# Designing a minibinder for CheD, swap by swap

The target is the probable chemoreceptor glutamine deamidase CheD from an Armatimonadota bacterium.

Target sequence: MCRNELNLQREDQALDDGIARMGEVVFSNQSMPVLRALGLGSCIGLCVLDPVLKLGCIAHIMLPESRSSKASTAPAKFADTTVEYIANEMRAKGAVKSRLRSAIVGGAQLFSFGEANERLDVGRRNAEVVKRMLKKAGIKLVAEDIGGSKGRTVILNTITGEVLVKQAGTQEYCLAKLS

Starting binder, our first working design: SKEIKKIFRKMFKSFLKYPDKDEGFELVKQEIIQIAELIMHEKDTGKEDIKLAEKFMKKFQRLFNKKAQ

The predicted pose of the binder on its target:
């Protein structure tokens, strides 16, 4: 087994690139106003913005429900805990809940397993839980691009409020302007 | 259980069909991780099936590492 000899300082810096990876939530700041989530298969890219503060985030949500009420070390791992985490973090950063606007992207089904398919349709289940939790939190869902069988990338520009979506092999399009 | 083994074998076969560094390879890799995590974290999944999923994920992890080289 080979040991990694790389400089660990570089790995810490690489995490500040505005990309929400699986299970992550990334928040915008002055130097990082454009956020992305790549490779959204059955995962949900949840965009949330306070359009007055120009403060937003993307969560790359993996699974519909946790087995326990404990938060994961990956804050977007479970849909049933991610929305509350975001609402709390946005409030701590000065956002106003009634101003929050959201959009969701992803939730595709890449594998078909026949008759056991409903339980393993992770994408549909993720989308259902995220929508339910957004409603519970009082966060307006402005638009969605959910389902299908193709991967997506989502881009949130927190300055303009634009949510851009790209499917493999297609041109980028504007899903919504969160305002 | 037989259903869980069938699911993982199907994913394993599908994963092996992708060439390294293909656009679809990363998406399929992420989906395999998600399905395995779902099985291990679903509240109705029995201990036997959790252990089975863990075994398959160790095998997948080795393959993910090999294809990344």
């Amino acid at each position: 087994m080979c040991r990694n000899e790389l400089n660990l300082q570089r790995e810490d810096q690489a995490l500040d690139d505005g990309i929400a990876r699986m299970g992550e939530v990334v928040f915008s700041n002055q130097s990082m106003p454009v956020l992305r989530a790549l490779g959204l298969g059955s995962c949900i890219g949840l965009c949330v913005l306070d359009p007055v503060l120009k403060l937003g985030c993307i969560a790359h949500i993996m699974l519909p429900e946790s087995r326990s009420s404990k938060a994961s070390t990956a804050p977007a791992k479970f849909a049933d805990t991610t929305v509350e985490y975001i609402a709390n973090e946005m409030r701590a950063k000065g956002a106003v809940k009634s101003r929050l606007r959201s959009a969701i992207v992803g939730g595709a089904q890449l594998f078909s397993f026949g008759e056991a398919n409903e339980r393993l349709d992770v994408g549909r289940r993720n989308a259902e839980v995220v929508k339910r939790m957004l409603k519970k939190a009082g966060i307006k869902l402005v638009a969605e691009d959910i389902g299908g069988s193709k991967g997506r990338t989502v881009i949130l520009n927190t300055i303009t409020g634009e949510v851009l979506v790209k499917q493999a092999g297609t041109q980028e399009y504007c899903l919504a302007k969160l305002s | 259980s037989k259903e869980i083994k069938k699911i993982f074998r199907k994913m394993f076969k599908s994963f092996l069909k992708y060439p390294d560094k293909d656009e679809g390879f990363e998406l399929v890799k992420q989906e395999i991780i998600q399905i395995a995590e779902l099985i291990m974290h679903e509240k109705d999944t029995g201990k036997e099936d959790i252990k089975l999923a863990e075994k398959f994920m160790k095998k997948f992890q080795r393959l993910f590492n090999k294809k990344a080289q």

All structures and binding outcomes here are computed predictions, and none has been measured.

## 1. Asparagine in place of Glu42

The binder's Glu42 sits in a loop and forms a salt bridge with CheD's Arg125. Asparagine here: keep or toss?

Result: Either. Predicted binding is unaffected, and the working design stays as it is.

Neutral Asn42 loses the bridge and only grazes the target's Arg67 and Arg119, so this charge pair appears dispensable.

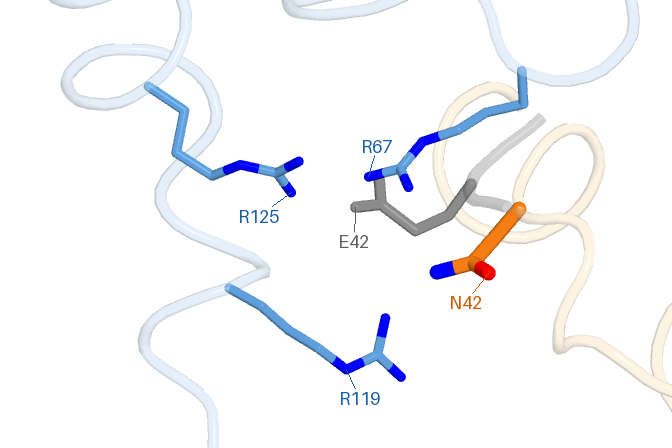
Asparagine (orange) in place of Glu42 (gray), with target Arg67, Arg119 and Arg125 in blue. Here and below, any dashes link polar atoms that lie close in one sampled model; only those that persist from model to model count as bonds in the text.

## 2. Valine in place of Ile7, aspartate in place of Lys10

In the binder's first helix, Ile7 rests against target Phe113 and Leu120. Lys10 also touches Phe113 and hydrogen-bonds to the backbone of target Ser112. Do these swaps damage binding?

Result: They don't; predicted binding is stable. Neither is carried forward.

Val7 keeps both hydrophobic partners, while Asp10 makes no lasting contact, suggesting that the lysine contributes little.

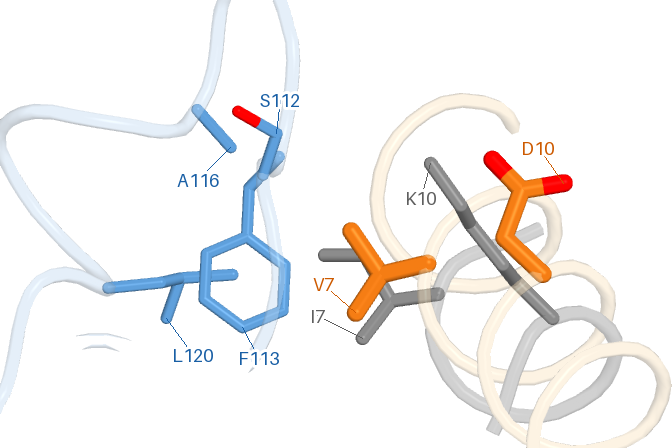
Valine in place of Ile7 and aspartate in place of Lys10, near target Ser112, Phe113 and Leu120.

## 3. Histidine in place of Lys10, isoleucine in place of Leu27

The binder's Leu27, in its second helix, touches target Gly39, Leu110 and Gly151, while Lys10 meets target Ser112 and Phe113. Does replacing both weaken binding?

Result: No, modelled binding looks unaffected. The working design is unchanged.

His10 and Ile27 reproduce the old contacts, including the hydrogen bond, which probably explains the tie.

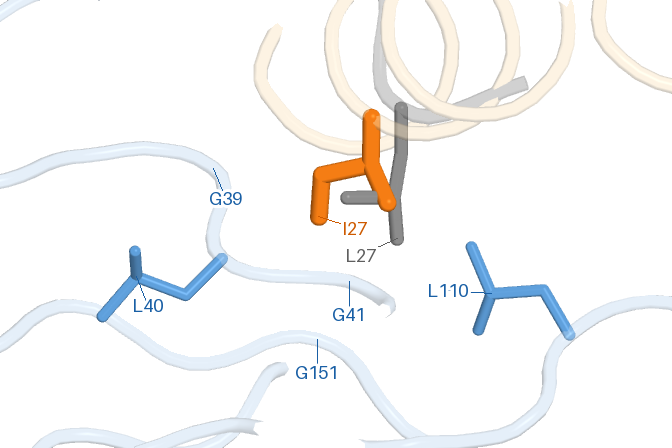
Isoleucine in place of Leu27, with target Gly39, Leu110 and Gly151.

## 4. Leucine in place of Ile7, alanine in place of Leu27

The binder's Ile7 lies against target Phe113 and Leu120, and its Leu27 against Gly39, Leu110 and Gly151. Do these swaps reduce affinity?

Result: No, predicted affinity seems steady. Neither is adopted.

Leu7 keeps the same partners, but little Ala27 reaches only Gly39. Nearby, the binder's Gln30 gains a hydrogen bond to target His60, which may help offset the lost packing.

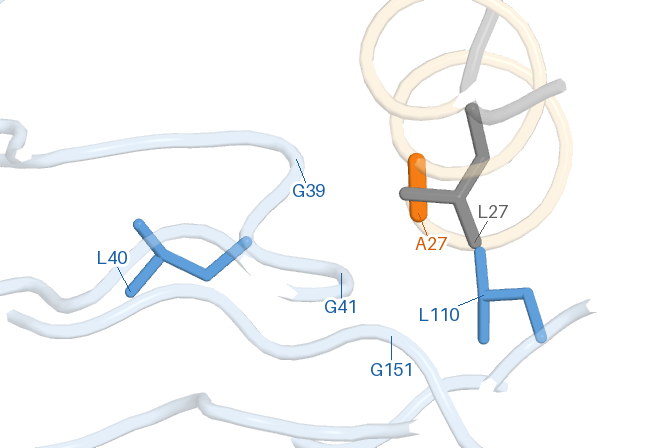
Alanine in place of Leu27, with target Gly39, Leu110 and Gly151.

## 5. Aspartate in place of Glu31, phenylalanine in place of Leu38

Both positions are on the binder's second helix. Glu31 hydrogen-bonds to the side chain and backbone of CheD's Ser42 and leans on its Leu110 and Phe111. Leu38 nestles among target Leu63, Pro64, Leu120 and Val122. Keep or toss this pair of swaps?

Result: Toss; predicted binding worsens greatly.

The variant cannot be placed reliably on CheD, so its contacts are unknown. Aspartate, one carbon shorter than glutamate, may fall short of Ser42, but either swap could be responsible.

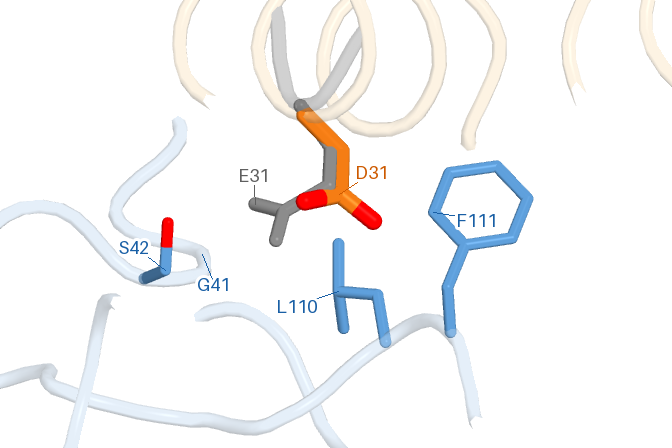
Aspartate in place of Glu31, with the variant laid onto the working design's pose beside target Ser42, Leu110 and Phe111.

## 6. Tyrosine in place of Glu37, serine in place of Thr45

Glu37, on the binder's second helix, touches target Leu63 and forms a salt bridge with Lys77. The binder's loop residue Thr45 just brushes target Arg67 and Arg119. Does changing them damage binding?

Result: It doesn't; computed binding is stable. The working design stands.

Tyr37 lies against target Glu5 and Met62, perhaps making up in packing for the lost charge pair. Ser45 remains at the fringe.

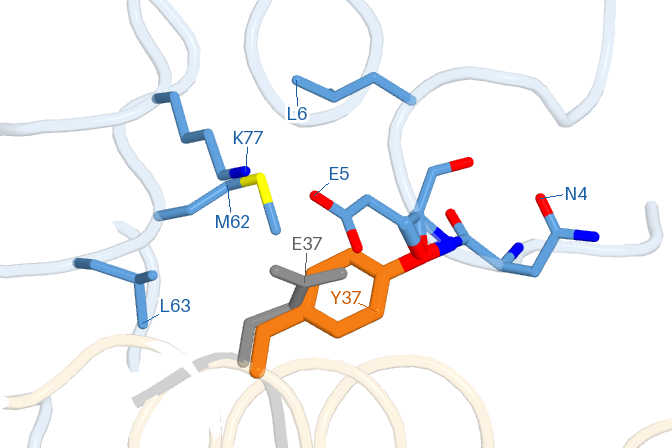
Tyrosine in place of Glu37, with target Glu5, Met62, Leu63 and Lys77.

## 7. Arginine in place of Glu31

The binder's Glu31 hydrogen-bonds to CheD's Ser42 while resting against Leu110 and Phe111. Does reversing its charge weaken binding?

Result: Yes, it is predicted to, so Glu31 stays.

Arg31 still touches Phe111, but leaves Ser42 and bonds to the backbone of target Leu120. Glutamate's carboxylate accepts hydrogen bonds, whereas arginine's side chain donates them. The likely lesson is that the Ser42 site needs an acceptor.

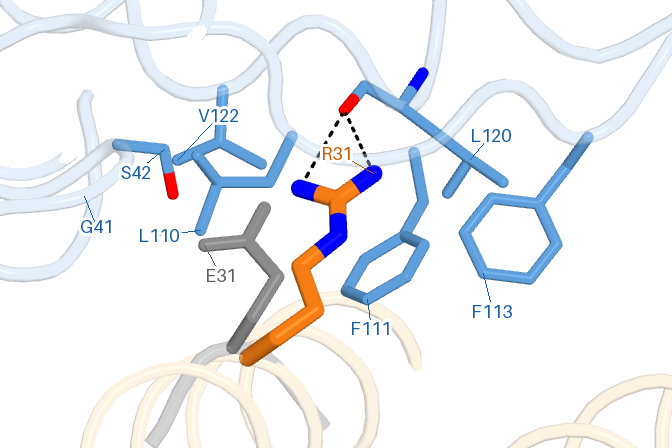
Arginine in place of Glu31, with target Ser42, Phe111 and Leu120.

## 8. Valine in place of Ile7, alanine in place of Leu38

The binder's Ile7 contacts target Phe113 and Leu120, and its Leu38 covers the patch of Leu63, Pro64, Leu120 and Val122. Does trimming both reduce affinity?

Result: No, computed affinity seems steady. Neither swap is retained.

Val7 holds its contacts, while Ala38 scarcely reaches the patch. New packing by the binder's Ile35 on target Phe111, and its His41 on Leu63, may compensate.

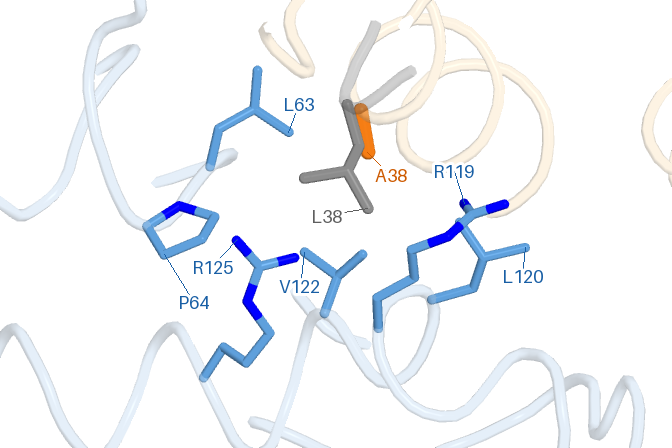
Alanine in place of the binder's Leu38, with target Leu63, Pro64, Leu120 and Val122.

## 9. Leucine in place of Lys10

The binder's Lys10 bonds to the backbone of target Ser112 and touches Phe113. Leucine here: keep or toss?

Result: Either. Binding is expected to be unaffected, and lysine remains.

Leu10 has no polar tip and merely skims Ser112, again suggesting that this hydrogen bond is optional.

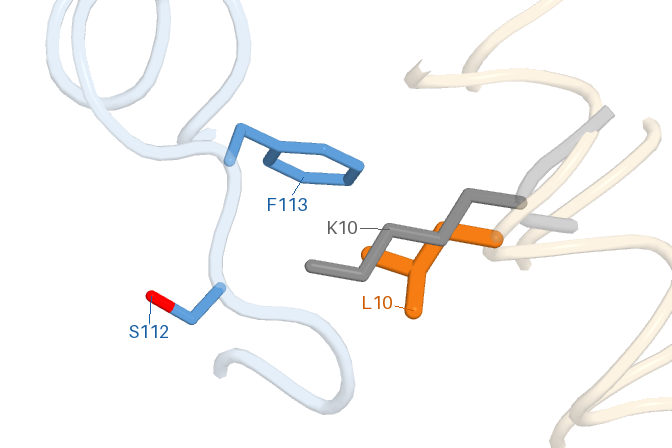
Leucine in place of Lys10, beside target Ser112 and Phe113.

## 10. Phenylalanine in place of Leu38, arginine in place of Ile50

The binder's Leu38 sits on target Leu63, Pro64, Leu120 and Val122. Ile50, in the binder's third helix, hardly reaches target Arg67. Do these swaps damage binding?

Result: They don't; predicted binding improves. This variant becomes the working design.

Phe38 meets the same residues with a larger side chain, plausibly filling the hydrophobic patch better. Arg50 puts positive charge near Arg67, which would normally be unfavorable. Elsewhere, the binder's Glu3 gains a salt bridge to target Arg119, and its His41 reaches Leu63. The ring is a tempting explanation, but neither swap is tested alone.

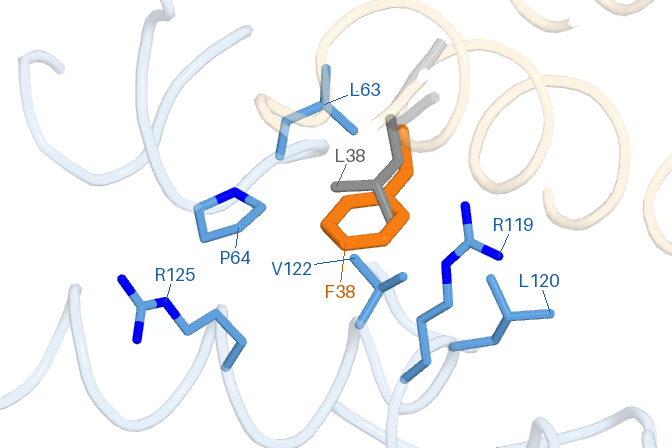
Phenylalanine in place of the binder's Leu38, with target Leu63, Pro64, Leu120 and Val122.

## 11. Lysine in place of Phe38

The binder's new Phe38 spans target Leu63, Pro64, Leu120 and Val122. Does lysine there weaken binding?

Result: Yes, modelled binding is weaker, and Phe38 stays.

Of those partners, Lys38 keeps only Val122. Since alanine is tolerated in variant 8, lost packing may be just part of the cost: a charged group probably suits this greasy patch poorly.

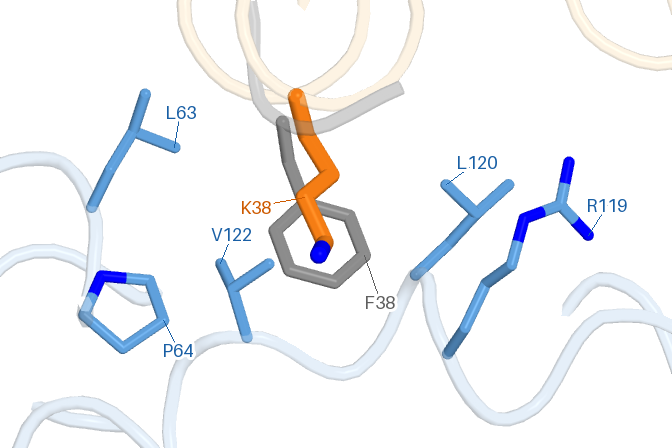
Lysine in place of Phe38, with target Leu63, Pro64, Leu120 and Val122.

## 12. Aspartate in place of Glu31, glutamine in place of Arg50

The binder's Glu31 engages target Ser42, Leu110 and Phe111, while its Arg50 lies near target Arg67. Do these swaps reduce affinity?

Result: Yes, predicted affinity falls sharply. Both are dropped.

Asp31 loses those partners and touches target Met22 instead, and Gln50 has no stable contact. As in variant 5, the shorter acid is the likely culprit, though again it comes with a second swap.

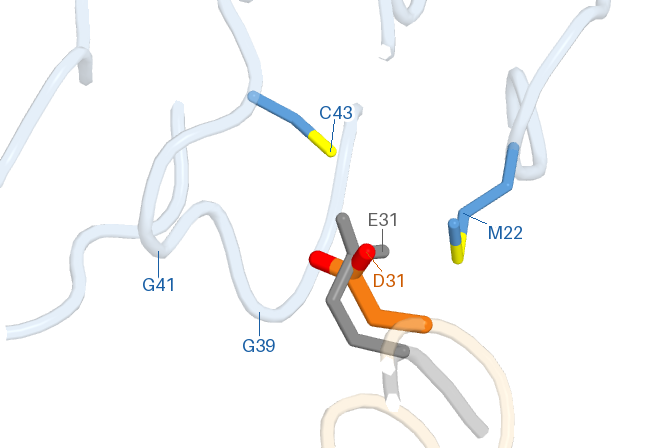
Aspartate in place of Glu31, with the old binder laid onto the new pose near target Met22, Gly39, Gly41 and Cys43.

## 13. Isoleucine in place of Gln30, tryptophan in place of His41

On the binder's second helix, Gln30 touches CheD's Met22 and hydrogen-bonds to the backbone of CheD's Leu38 and Gly39. His41 rests on target Leu63 and Phe78. Keep or toss these swaps?

Result: Either. Predicted binding is unaffected, so the working design carries on.

Ile30 retains only Met22. Trp41 spreads over target Leu63, Pro64, Glu65 and Arg67 and bonds to Glu65's backbone, while the binder's Gln34 loses its bond to target Ser42. Gains and losses may cancel.

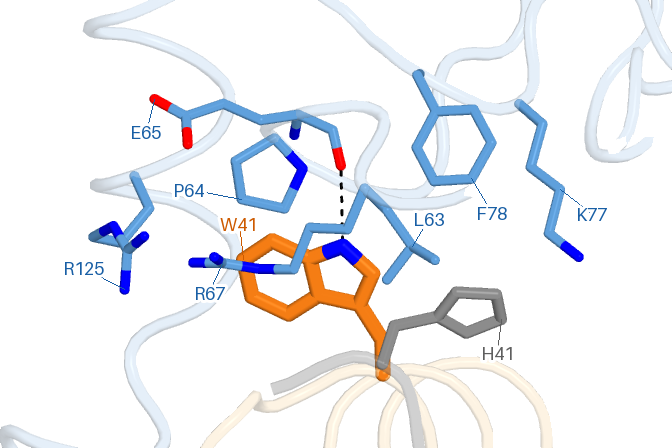
Tryptophan in place of His41, with target Leu63, Pro64, Glu65, Arg67 and Phe78.

## 14. Tyrosine in place of Lys10

The binder's Lys10 contacts CheD's Ser112 backbone and Phe113. Does an aromatic replacement damage binding?

Result: It doesn't; modelled binding is stable. Lys10 stays.

Tyr10 trades the hydrogen bond for packing against target Phe111 as well as Phe113. The rings are chemically compatible but apparently bring no net benefit.

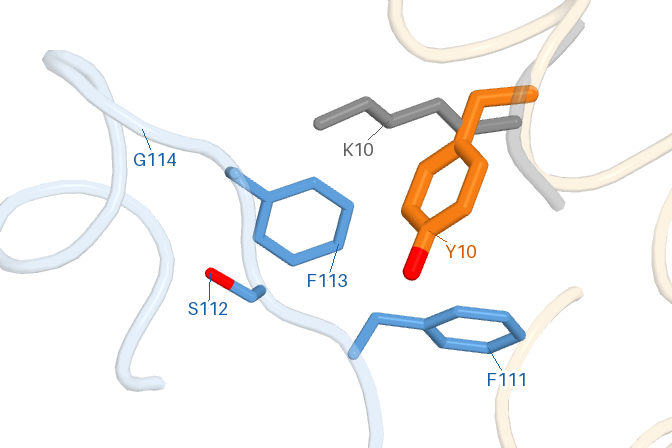
Tyrosine in place of Lys10, beside target Phe111, Ser112 and Phe113.

## 15. Phenylalanine in place of Gln34

Gln34, on the binder's second helix, hydrogen-bonds to CheD's Ser42 and Met62 backbone, and also touches its Cys43. Does phenylalanine here weaken binding?

Result: Yes, computed binding weakens, and the swap is set aside.

Phe34 presses against target Ser42, Met62, Leu63 and Val122 without those hydrogen bonds. The binder's Glu37 loses touch with target Leu63, and its His41 with Phe78, hinting that the bulky ring disturbs the helix's fit.

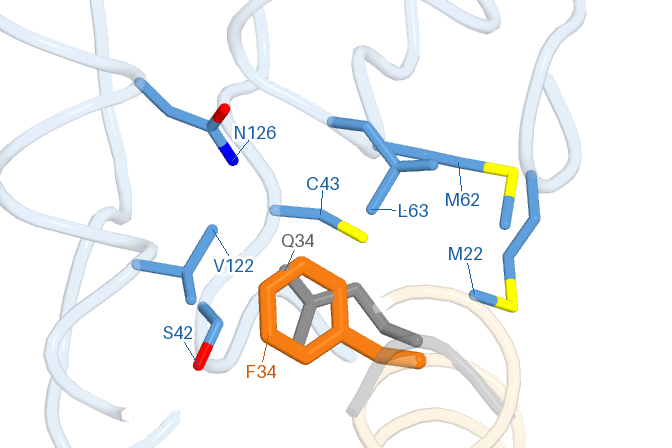
Phenylalanine in place of Gln34, with target Ser42, Met62, Leu63 and Val122.

## 16. Threonine in place of Lys10

The binder's long Lys10 reaches both Ser112 and Phe113 on CheD. Does the shorter threonine reduce affinity?

Result: No, predicted affinity seems steady. The working design is unchanged.

Thr10 keeps Phe113 and gives up the hydrogen bond, consistent with a position that has little chemical preference.

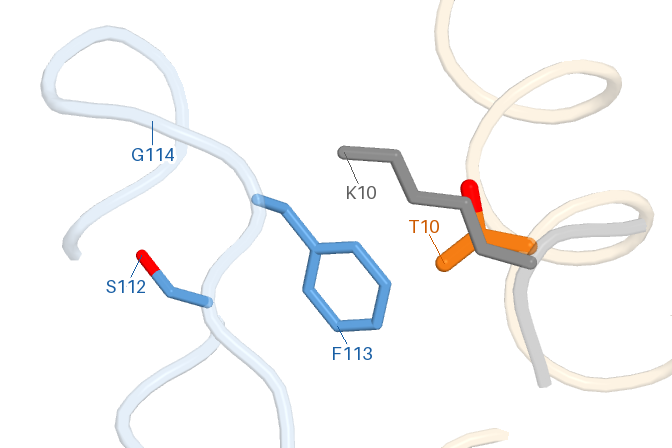
Threonine in place of Lys10, beside target Ser112, Phe113 and Gly114.

## 17. Valine in place of Gln34

The binder's Gln34 lies against target Ser42, Cys43 and Met62, hydrogen-bonding to the serine and the methionine's backbone. Valine here: keep or toss?

Result: Keep; predicted binding improves. Val34 joins Phe38 and Arg50 in the working design.

Val34 touches only Met62, while the binder's His41 gains a backbone hydrogen bond to target Arg67. Some packing is lost elsewhere, so contacts alone don't explain the gain. Both valine and phenylalanine forfeit glutamine's hydrogen bonds, which points to size: a compact residue may let the helix settle better.

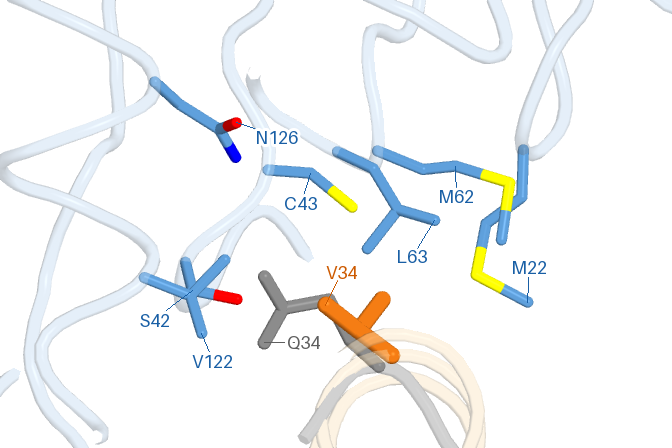
Valine in place of Gln34, with target Ser42, Cys43 and Met62.

## 18. Leucine in place of Lys10, arginine in place of Glu31

The binder's Lys10 now contacts only the backbone of target Ser112. Glu31 still bonds to target Ser42 and rests on Leu110 and Phe111. Do these swaps damage binding?

Result: They do; predicted binding suffers badly. Neither is kept.

Leu10 just grazes Phe111. Arg31 keeps Leu110 and Phe111 but loses Ser42, and the binder's Gln30 and Val34 lose contacts too. Arginine is the likelier cause, since it hurts alone in variant 7, while leucine alone is neutral in variant 9.

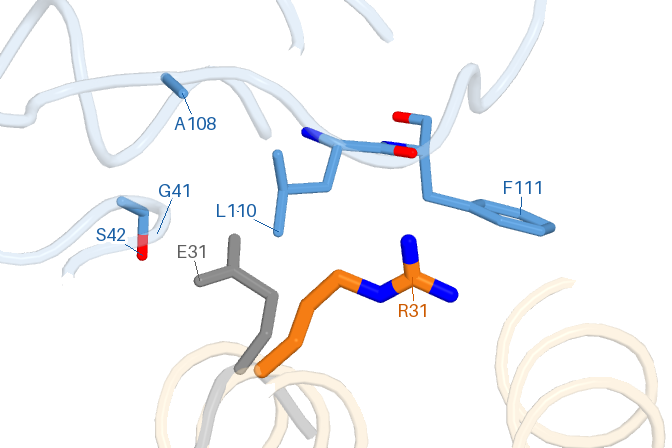
Arginine in place of Glu31, with target Ser42, Leu110 and Phe111.

## What CheD wants from a binder

The best design is variant 17, carrying Val34, Phe38 and Arg50, and its predicted binding is far better than the starting binder's.

Final sequence: SKEIKKIFRKMFKSFLKYPDKDEGFELVKQEIIVIAEFIMHEKDTGKEDRKLAEKFMKKFQRLFNKKAQ

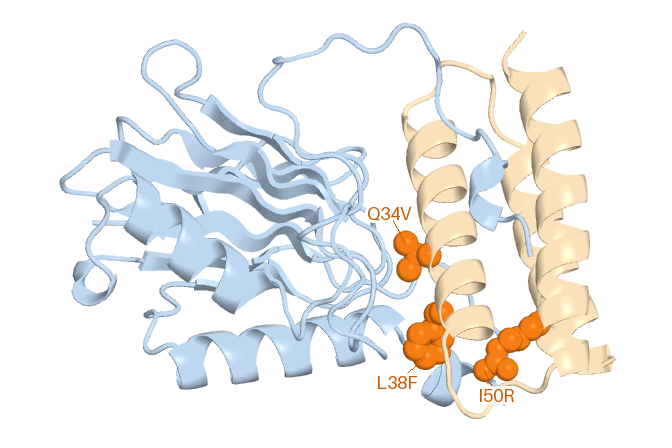
The final complex, with CheD in pale blue, the binder in pale orange and its changed side chains as orange spheres.

The predictions favor an interface carried by the binder's second helix. Position 31 wants glutamate, apparently for the reach to accept hydrogen bonds from CheD's Ser42. Position 34 does best with compact valine against target Met62. Position 38 suits a nonpolar side chain on target Leu63, Pro64, Leu120 and Val122, with phenylalanine doing best, though its gain is seen only alongside Arg50.

The binder's first helix covers target Phe111, Phe113 and Leu120, and accepts isoleucine, valine or leucine at position 7. Binder position 10 is broadly tolerant, and the swaps tried at 27, 30, 37, 41, 42 and 45 leave predicted binding about level.

The predictions argue against arginine, and probably aspartate, at binder position 31, a bulky ring at 34, and lysine's charge at 38.